Biochemist: Which surface does this minibinder cover? The target is an ATPase from Bacteroidota, or possibly one domain of it.

Target sequence: MLQKINFKITIHAPKETVWSVLWEDTSYRKWTKVFSEGSHAVSDWQEGSKVLFLDGNGHGMFSKIYKKVPHTFMGFEHLGIVKDAIEQPLDEKAKAWSGAKEDYSLTEKNGITHLEVSMDSDKEFENYFKNTFPKALEIVKQLSEKSI

Starting binder sequence: QRRLTPRERRERLRELKERRSFIQDFLEIFFSPRIIRRAARFVFGDDDDDDDDDDDDDDDAEFLEDDNAQFTIQLLLRLKRINEEIEELERQQ

Structural biologist: The binder's first and fourth helices cover an aromatic patch formed by the target's Trp97, Phe125, Tyr128 and Phe129. Around it lie charged and polar residues, including Lys83, Glu92, Asp122, Glu124 and Asn131. Every structure and binding outcome we discuss is computed, not measured.

Biochemist: What do the binder swaps Glu18Arg and Asp25Glu do? In the first helix, Glu18 sits near the target's like-charged Glu92, while Asp25 touches its Ile81 and Trp97 and pairs with Lys83.

Structural biologist: Predicted affinity decreases. Arg18 forms a salt bridge with Glu92, but Glu25 loses Trp97 and Lys83, touching Ile81 and Lys93 instead. The binder's Glu28 also leaves the target's His59. These losses may outweigh the new bridge.

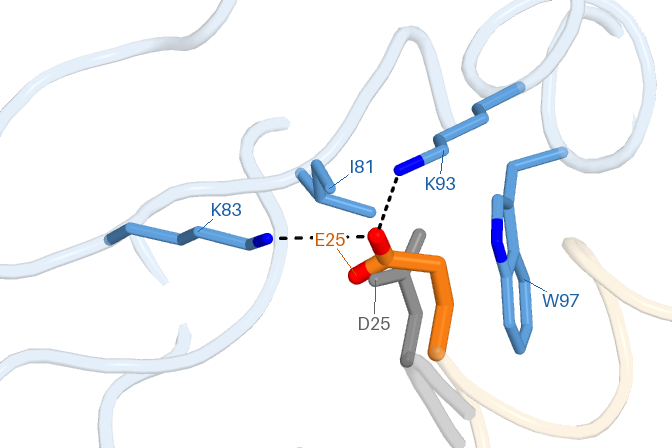
Asp25Glu near the target's Ile81, Lys83, Lys93 and Trp97, with the old side chain gray, the new one orange and target residues blue. Each close-up shows one of several predicted models, with close polar atoms joined by dashes; the text follows the consensus of the predictions, so the two can differ.

Biochemist: What about Arg19Gln with Phe22Met? Arg19 bridges to the target's Asp122 and Glu124, and Phe22 rests against Ala96, Trp97, Asp122 and Phe125.

Structural biologist: Predicted affinity is essentially unchanged. Gln19 gives up both bridges, Met22 keeps all four neighbors, and the binder's Asp25 gains a hydrogen bond to Trp97. Gains and losses could be cancelling.

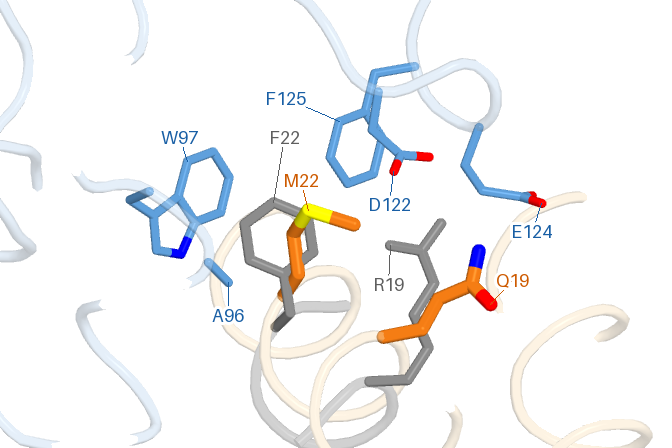
Phe22Met and Arg19Gln with the target's Ala96, Trp97, Asp122, Glu124 and Phe125.

Biochemist: And Ile29Lys with Leu75Val? Ile29 contacts the target's Gly60 and Ile81, while Leu75, in the fourth helix, meets Phe125.

Structural biologist: The predicted effect is strongly negative, and no reliable binding arrangement emerges. Putting a charge into a nonpolar contact could be responsible, as could shortening the leucine.

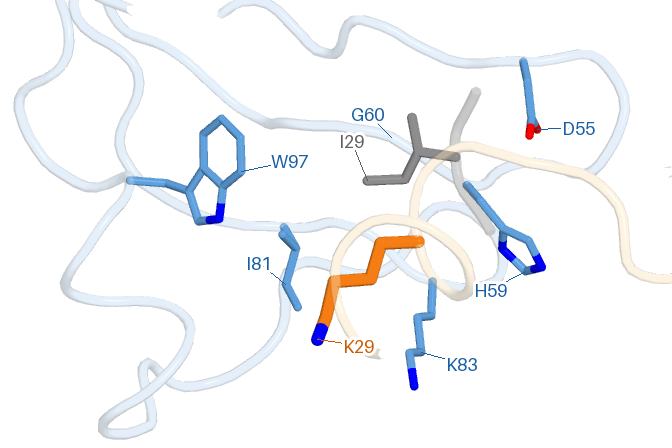
Ile29Lys near the target's His59, Gly60, Ile81 and Lys83.

Biochemist: How do Ser21Ala and Phe22Pro fare? Ser21 only grazes the target's Lys93, and Phe22 lies against Trp97 and Phe125.

Structural biologist: Predicted affinity decreases sharply, leaving the binder's placement uncertain. Proline lacks the backbone hydrogen that a helix needs, so it is my suspect, though both residues change together.

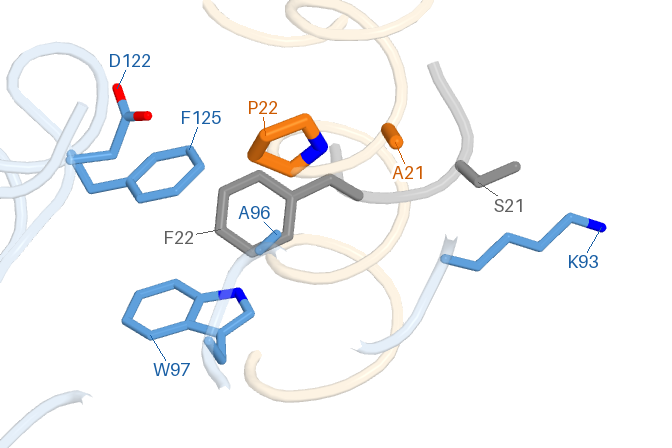
Phe22Pro and Ser21Ala with the target's Lys93, Ala96, Trp97 and Phe125.

Biochemist: Take Arg19Tyr with Asp67Ile. Arg19 has its two salt bridges, and Asp67, in the fourth helix, hydrogen-bonds to the target's Asn131 and pairs with Lys135.

Structural biologist: This variant has a large negative predicted effect. Tyr19 hydrogen-bonds to Asp122, and Ile67 touches Tyr128, Asn131 and Thr132. The binder shifts, also breaking its Asp25 bridge to Lys83. Those charge pairs probably help hold it in register.

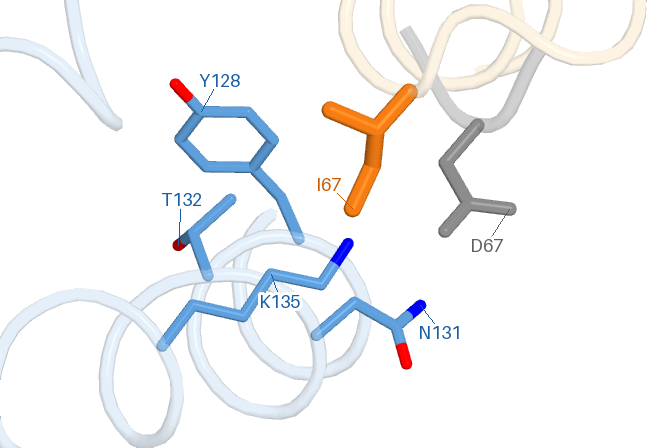
Asp67Ile beside the target's Tyr128, Asn131, Thr132 and Lys135.

Biochemist: What if Phe22Pro comes with Glu28Lys? Phe22 sits on the aromatic patch, while Glu28 hydrogen-bonds to the target's His59 and pairs with Lys83.

Structural biologist: There is a steep decrease in predicted affinity, and the complex cannot be modelled reliably. Proline may again disrupt the helix, and Lys28 could also repel Lys83.

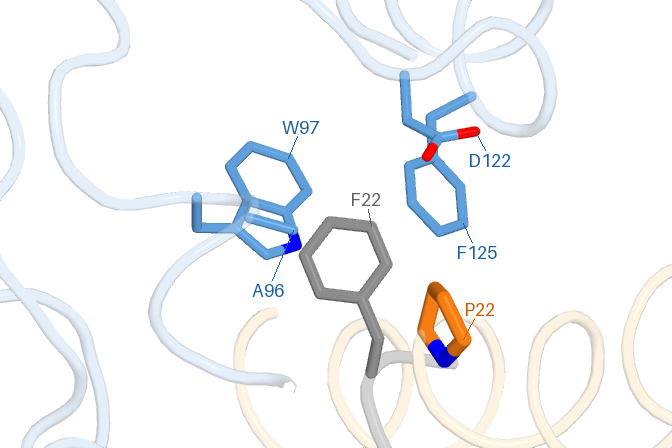
Phe22Pro near the target's Ala96, Trp97, Asp122 and Phe125.

Biochemist: What does Glu18Gln do, given Glu18's closeness to the target's Glu92?

Structural biologist: The predicted effect is neutral. Gln18 makes little contact with Glu92, and simply removing the like charge seems to offer little.

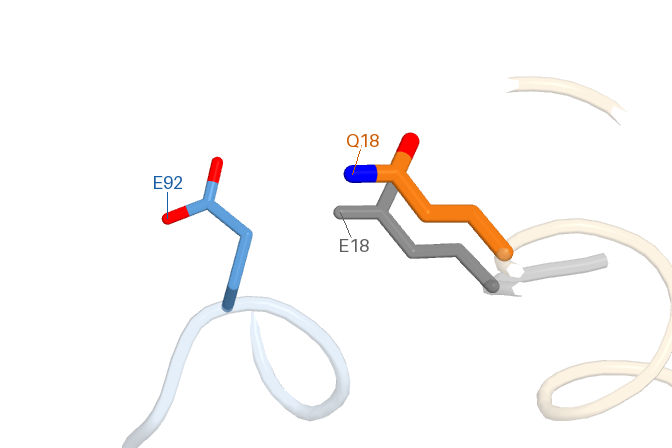
Glu18Gln beside the target's Glu92.

Biochemist: And Leu75Val alone, where leucine meets the target's Phe125?

Structural biologist: Predicted affinity decreases greatly, with no dependable placement. Valine is shorter and less suited to helices, so it may fail to reach Phe125 or unsettle the helix. This swap could explain the earlier result with Ile29Lys, leaving the lysine's own effect unknown.

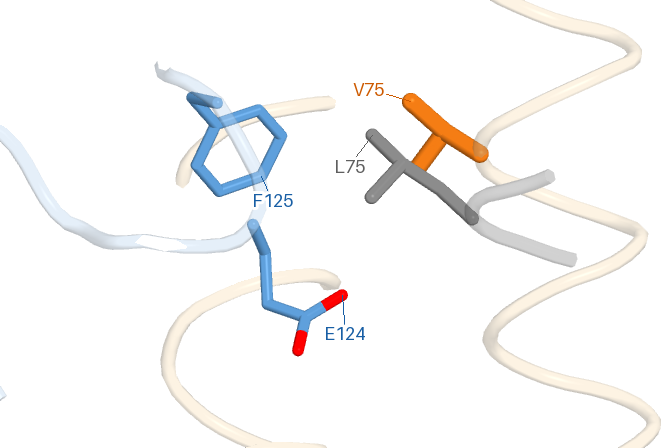
Leu75Val with the target's Glu124 and Phe125.

Biochemist: How about Phe71Leu? That fourth-helix ring spans the target's Asn127, Tyr128 and Asn131.

Structural biologist: Its predicted effect is negative. Leu71 retains only Tyr128, and the binder's Glu28 loses His59. The broad ring apparently covers surface that leucine cannot.

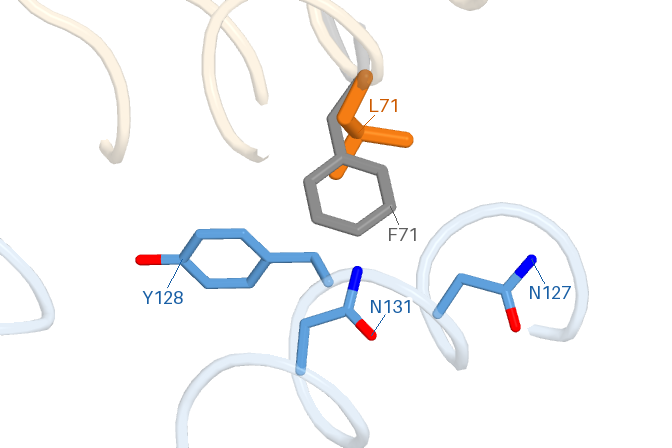
Phe71Leu against the target's Asn127, Tyr128 and Asn131.

Biochemist: Suppose Ser21Val accompanies Phe71Leu, replacing both the serine skimming the target's Lys93 and the ring over Tyr128.

Structural biologist: Against the current lead, still the starting design, predicted affinity decreases. Val21 nestles against Lys93, but Leu71 again misses both asparagines, and the added contact seems not to compensate.

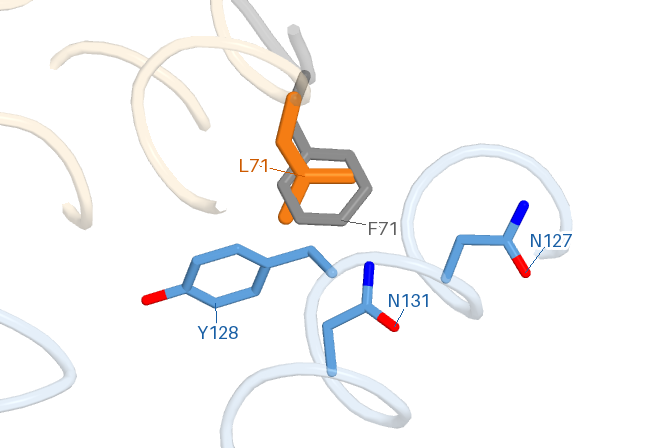
Phe71Leu with the target's Asn127, Tyr128 and Asn131.

Biochemist: What happens with Glu28Asp, at the residue linking to the target's His59 and Lys83?

Structural biologist: Predicted affinity holds steady. The shorter Asp28 merely brushes Asp55 and His59, losing the hydrogen bond and salt bridge. Those links appear dispensable.

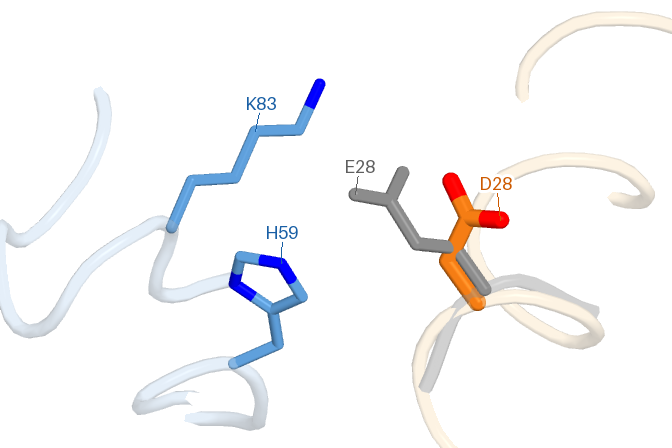
Glu28Asp near the target's His59 and Lys83.

Biochemist: And Glu18Ile with Arg78Ser? Glu18 faces the target's Glu92, and Arg78, in the fourth helix, forms a salt bridge with Glu124.

Structural biologist: The predicted effect is positive, so this variant becomes the current lead. Ile18 rests against Glu92, and Ser78 hydrogen-bonds to Glu124. The binder's Arg14 gains a bridge to Glu92, while its Arg19 loses some packing against Glu124. The fuller contact around Glu92 may help, but neither swap can be credited separately.

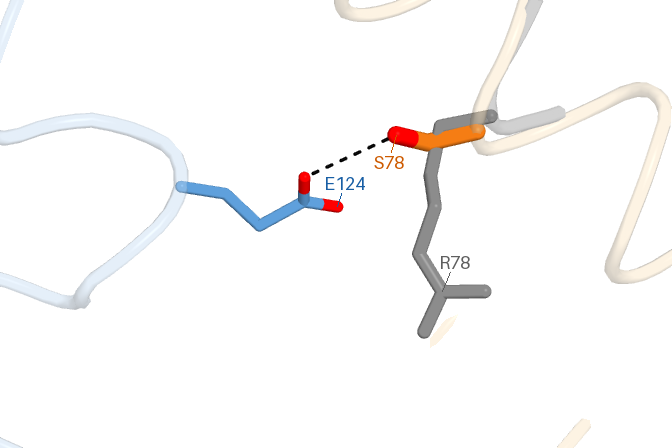
Arg78Ser beside the target's Glu124.

Biochemist: What about Asp67Glu? In the current lead, Asp67 pairs with the target's Lys135.

Structural biologist: Predicted affinity hardly moves, so the aspartate stays. Glu67 keeps the bridge and hydrogen-bonds to Asn131, suggesting that either acid fits.

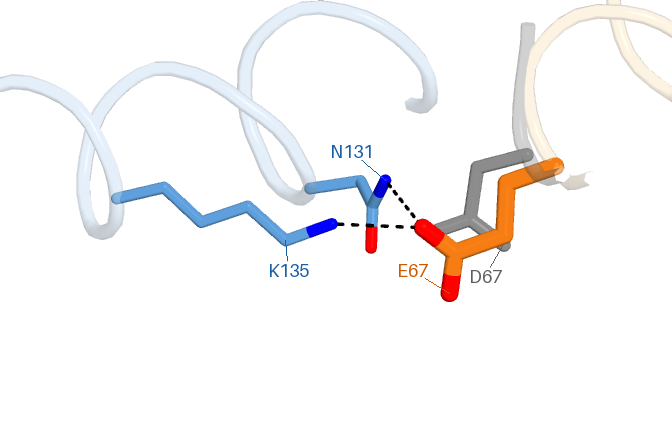
Asp67Glu with the target's Asn131 and Lys135.

Biochemist: How does Phe22Met fare alone? Phe22 still contacts the target's Ala96, Trp97, Asp122 and Phe125.

Structural biologist: Predicted affinity increases, and the swap joins the current lead. Met22 keeps the same neighbors, while the binder's Ile23 gains contact with Glu124. Flexible methionine may fit more comfortably than a rigid ring. Arg19Gln could have masked that benefit earlier, although the surrounding sequence also differed.

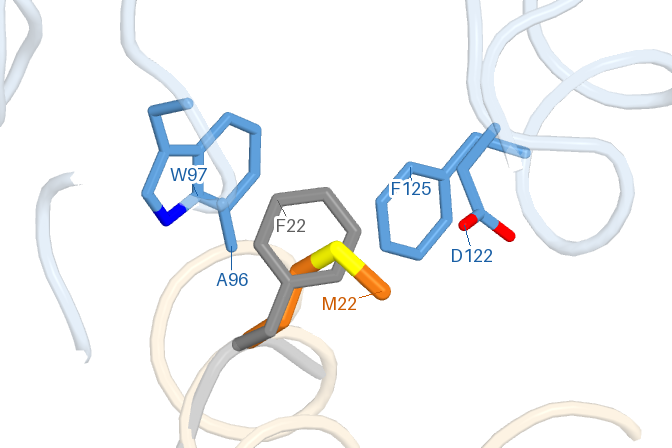
Phe22Met among the target's Ala96, Trp97, Asp122 and Phe125.

Biochemist: Consider Glu28Leu with Leu75Phe. Glu28 touches the target's His59 and pairs with Lys83, while Leu75 now touches Glu124 and Phe125.

Structural biologist: Together they have a positive predicted effect, and both enter the current lead. Leu28 lies against His59 and Lys83, perhaps using the lysine's hydrocarbon stem. Phe75 keeps both neighbors and may fill that space better. Their separate shares are unknown.

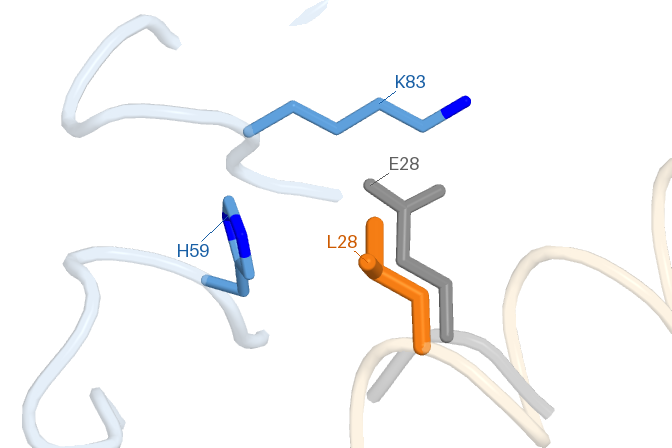
Glu28Leu against the target's His59 and Lys83.

Biochemist: What do Met22Gly and Phe26Trp do? Met22 sits against the target's Trp97 and Phe125, and Phe26 touches those plus Tyr128 and Phe129.

Structural biologist: They bring a large decrease in predicted affinity. Gly22 only grazes Lys93, and Trp26 loses Tyr128. The binder's Ile23 leaves Phe125 and its Asp25 leaves Trp97, while nearby residues pick up Lys93. Glycine probably leaves a gap and loosens the helix, and tryptophan may fit poorly too.

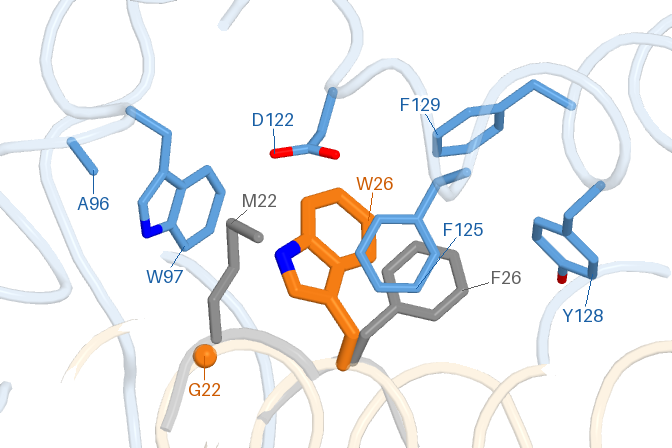
Phe26Trp and Met22Gly with the target's Trp97, Phe125, Tyr128 and Phe129.

Biochemist: And Arg14Glu with Phe31Val? Arg14 bridges to the target's Glu92, and Phe31, in the loop after the first helix, touches Tyr128.

Structural biologist: Here the predicted effect is negative. Glu14 scarcely reaches Glu92, the binder's Ile18 loses it too, and Val31 has no lasting target contact. Either the reversed charge or the missing ring could be responsible.

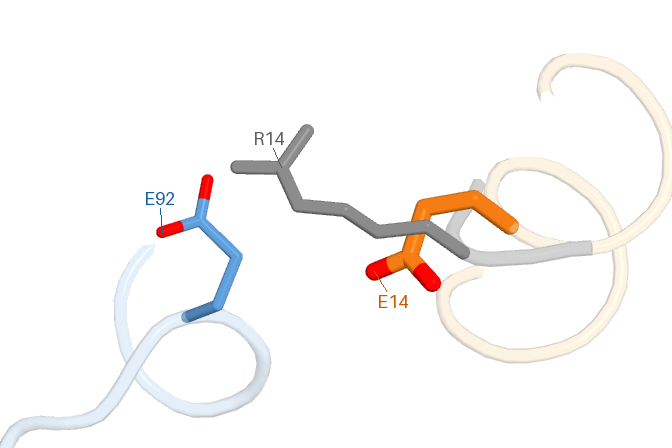
Arg14Glu near the target's Glu92.

Biochemist: Which design comes out best overall?

Structural biologist: The one carrying Glu18Ile, Phe22Met, Glu28Leu, Leu75Phe and Arg78Ser. Its predicted affinity increases greatly over the start, and its interface is modelled with confidence.

Final binder sequence: QRRLTPRERRERLRELKIRRSMIQDFLLIFFSPRIIRRAARFVFGDDDDDDDDDDDDDDDAEFLEDDNAQFTIQFLLSLKRINEEIEELERQQ

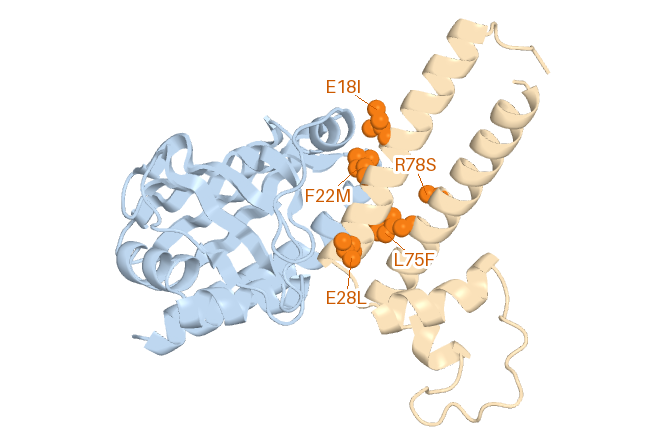
The whole final complex, with the target pale blue, the binder pale orange and side chains that differ from the start as orange spheres.

Biochemist: So what does this target want from a binder?

Structural biologist: The predictions favor substantial nonpolar side chains over its aromatic patch: methionine at binder position 22, phenylalanine at 71, and phenylalanine or leucine at 75. The binder's Phe26, Phe30 and Phe31 complete that cover, though none is varied alone.

Around the edge, the best design pairs binder Arg14 with target Glu92, Arg19 with Asp122 and Glu124, Asp25 with Lys83, and Asp67 with Lys135, where glutamate also serves. Not every charge pair seems necessary, since nonpolar residues at binder positions 18 and 28 and serine at 78 appear in favored combinations.

The predictions argue most directly against valine at 75 and leucine at 71. On the evidence of paired swaps, they also discourage proline or glycine at 22 and removing the charges at 19 and 67 together.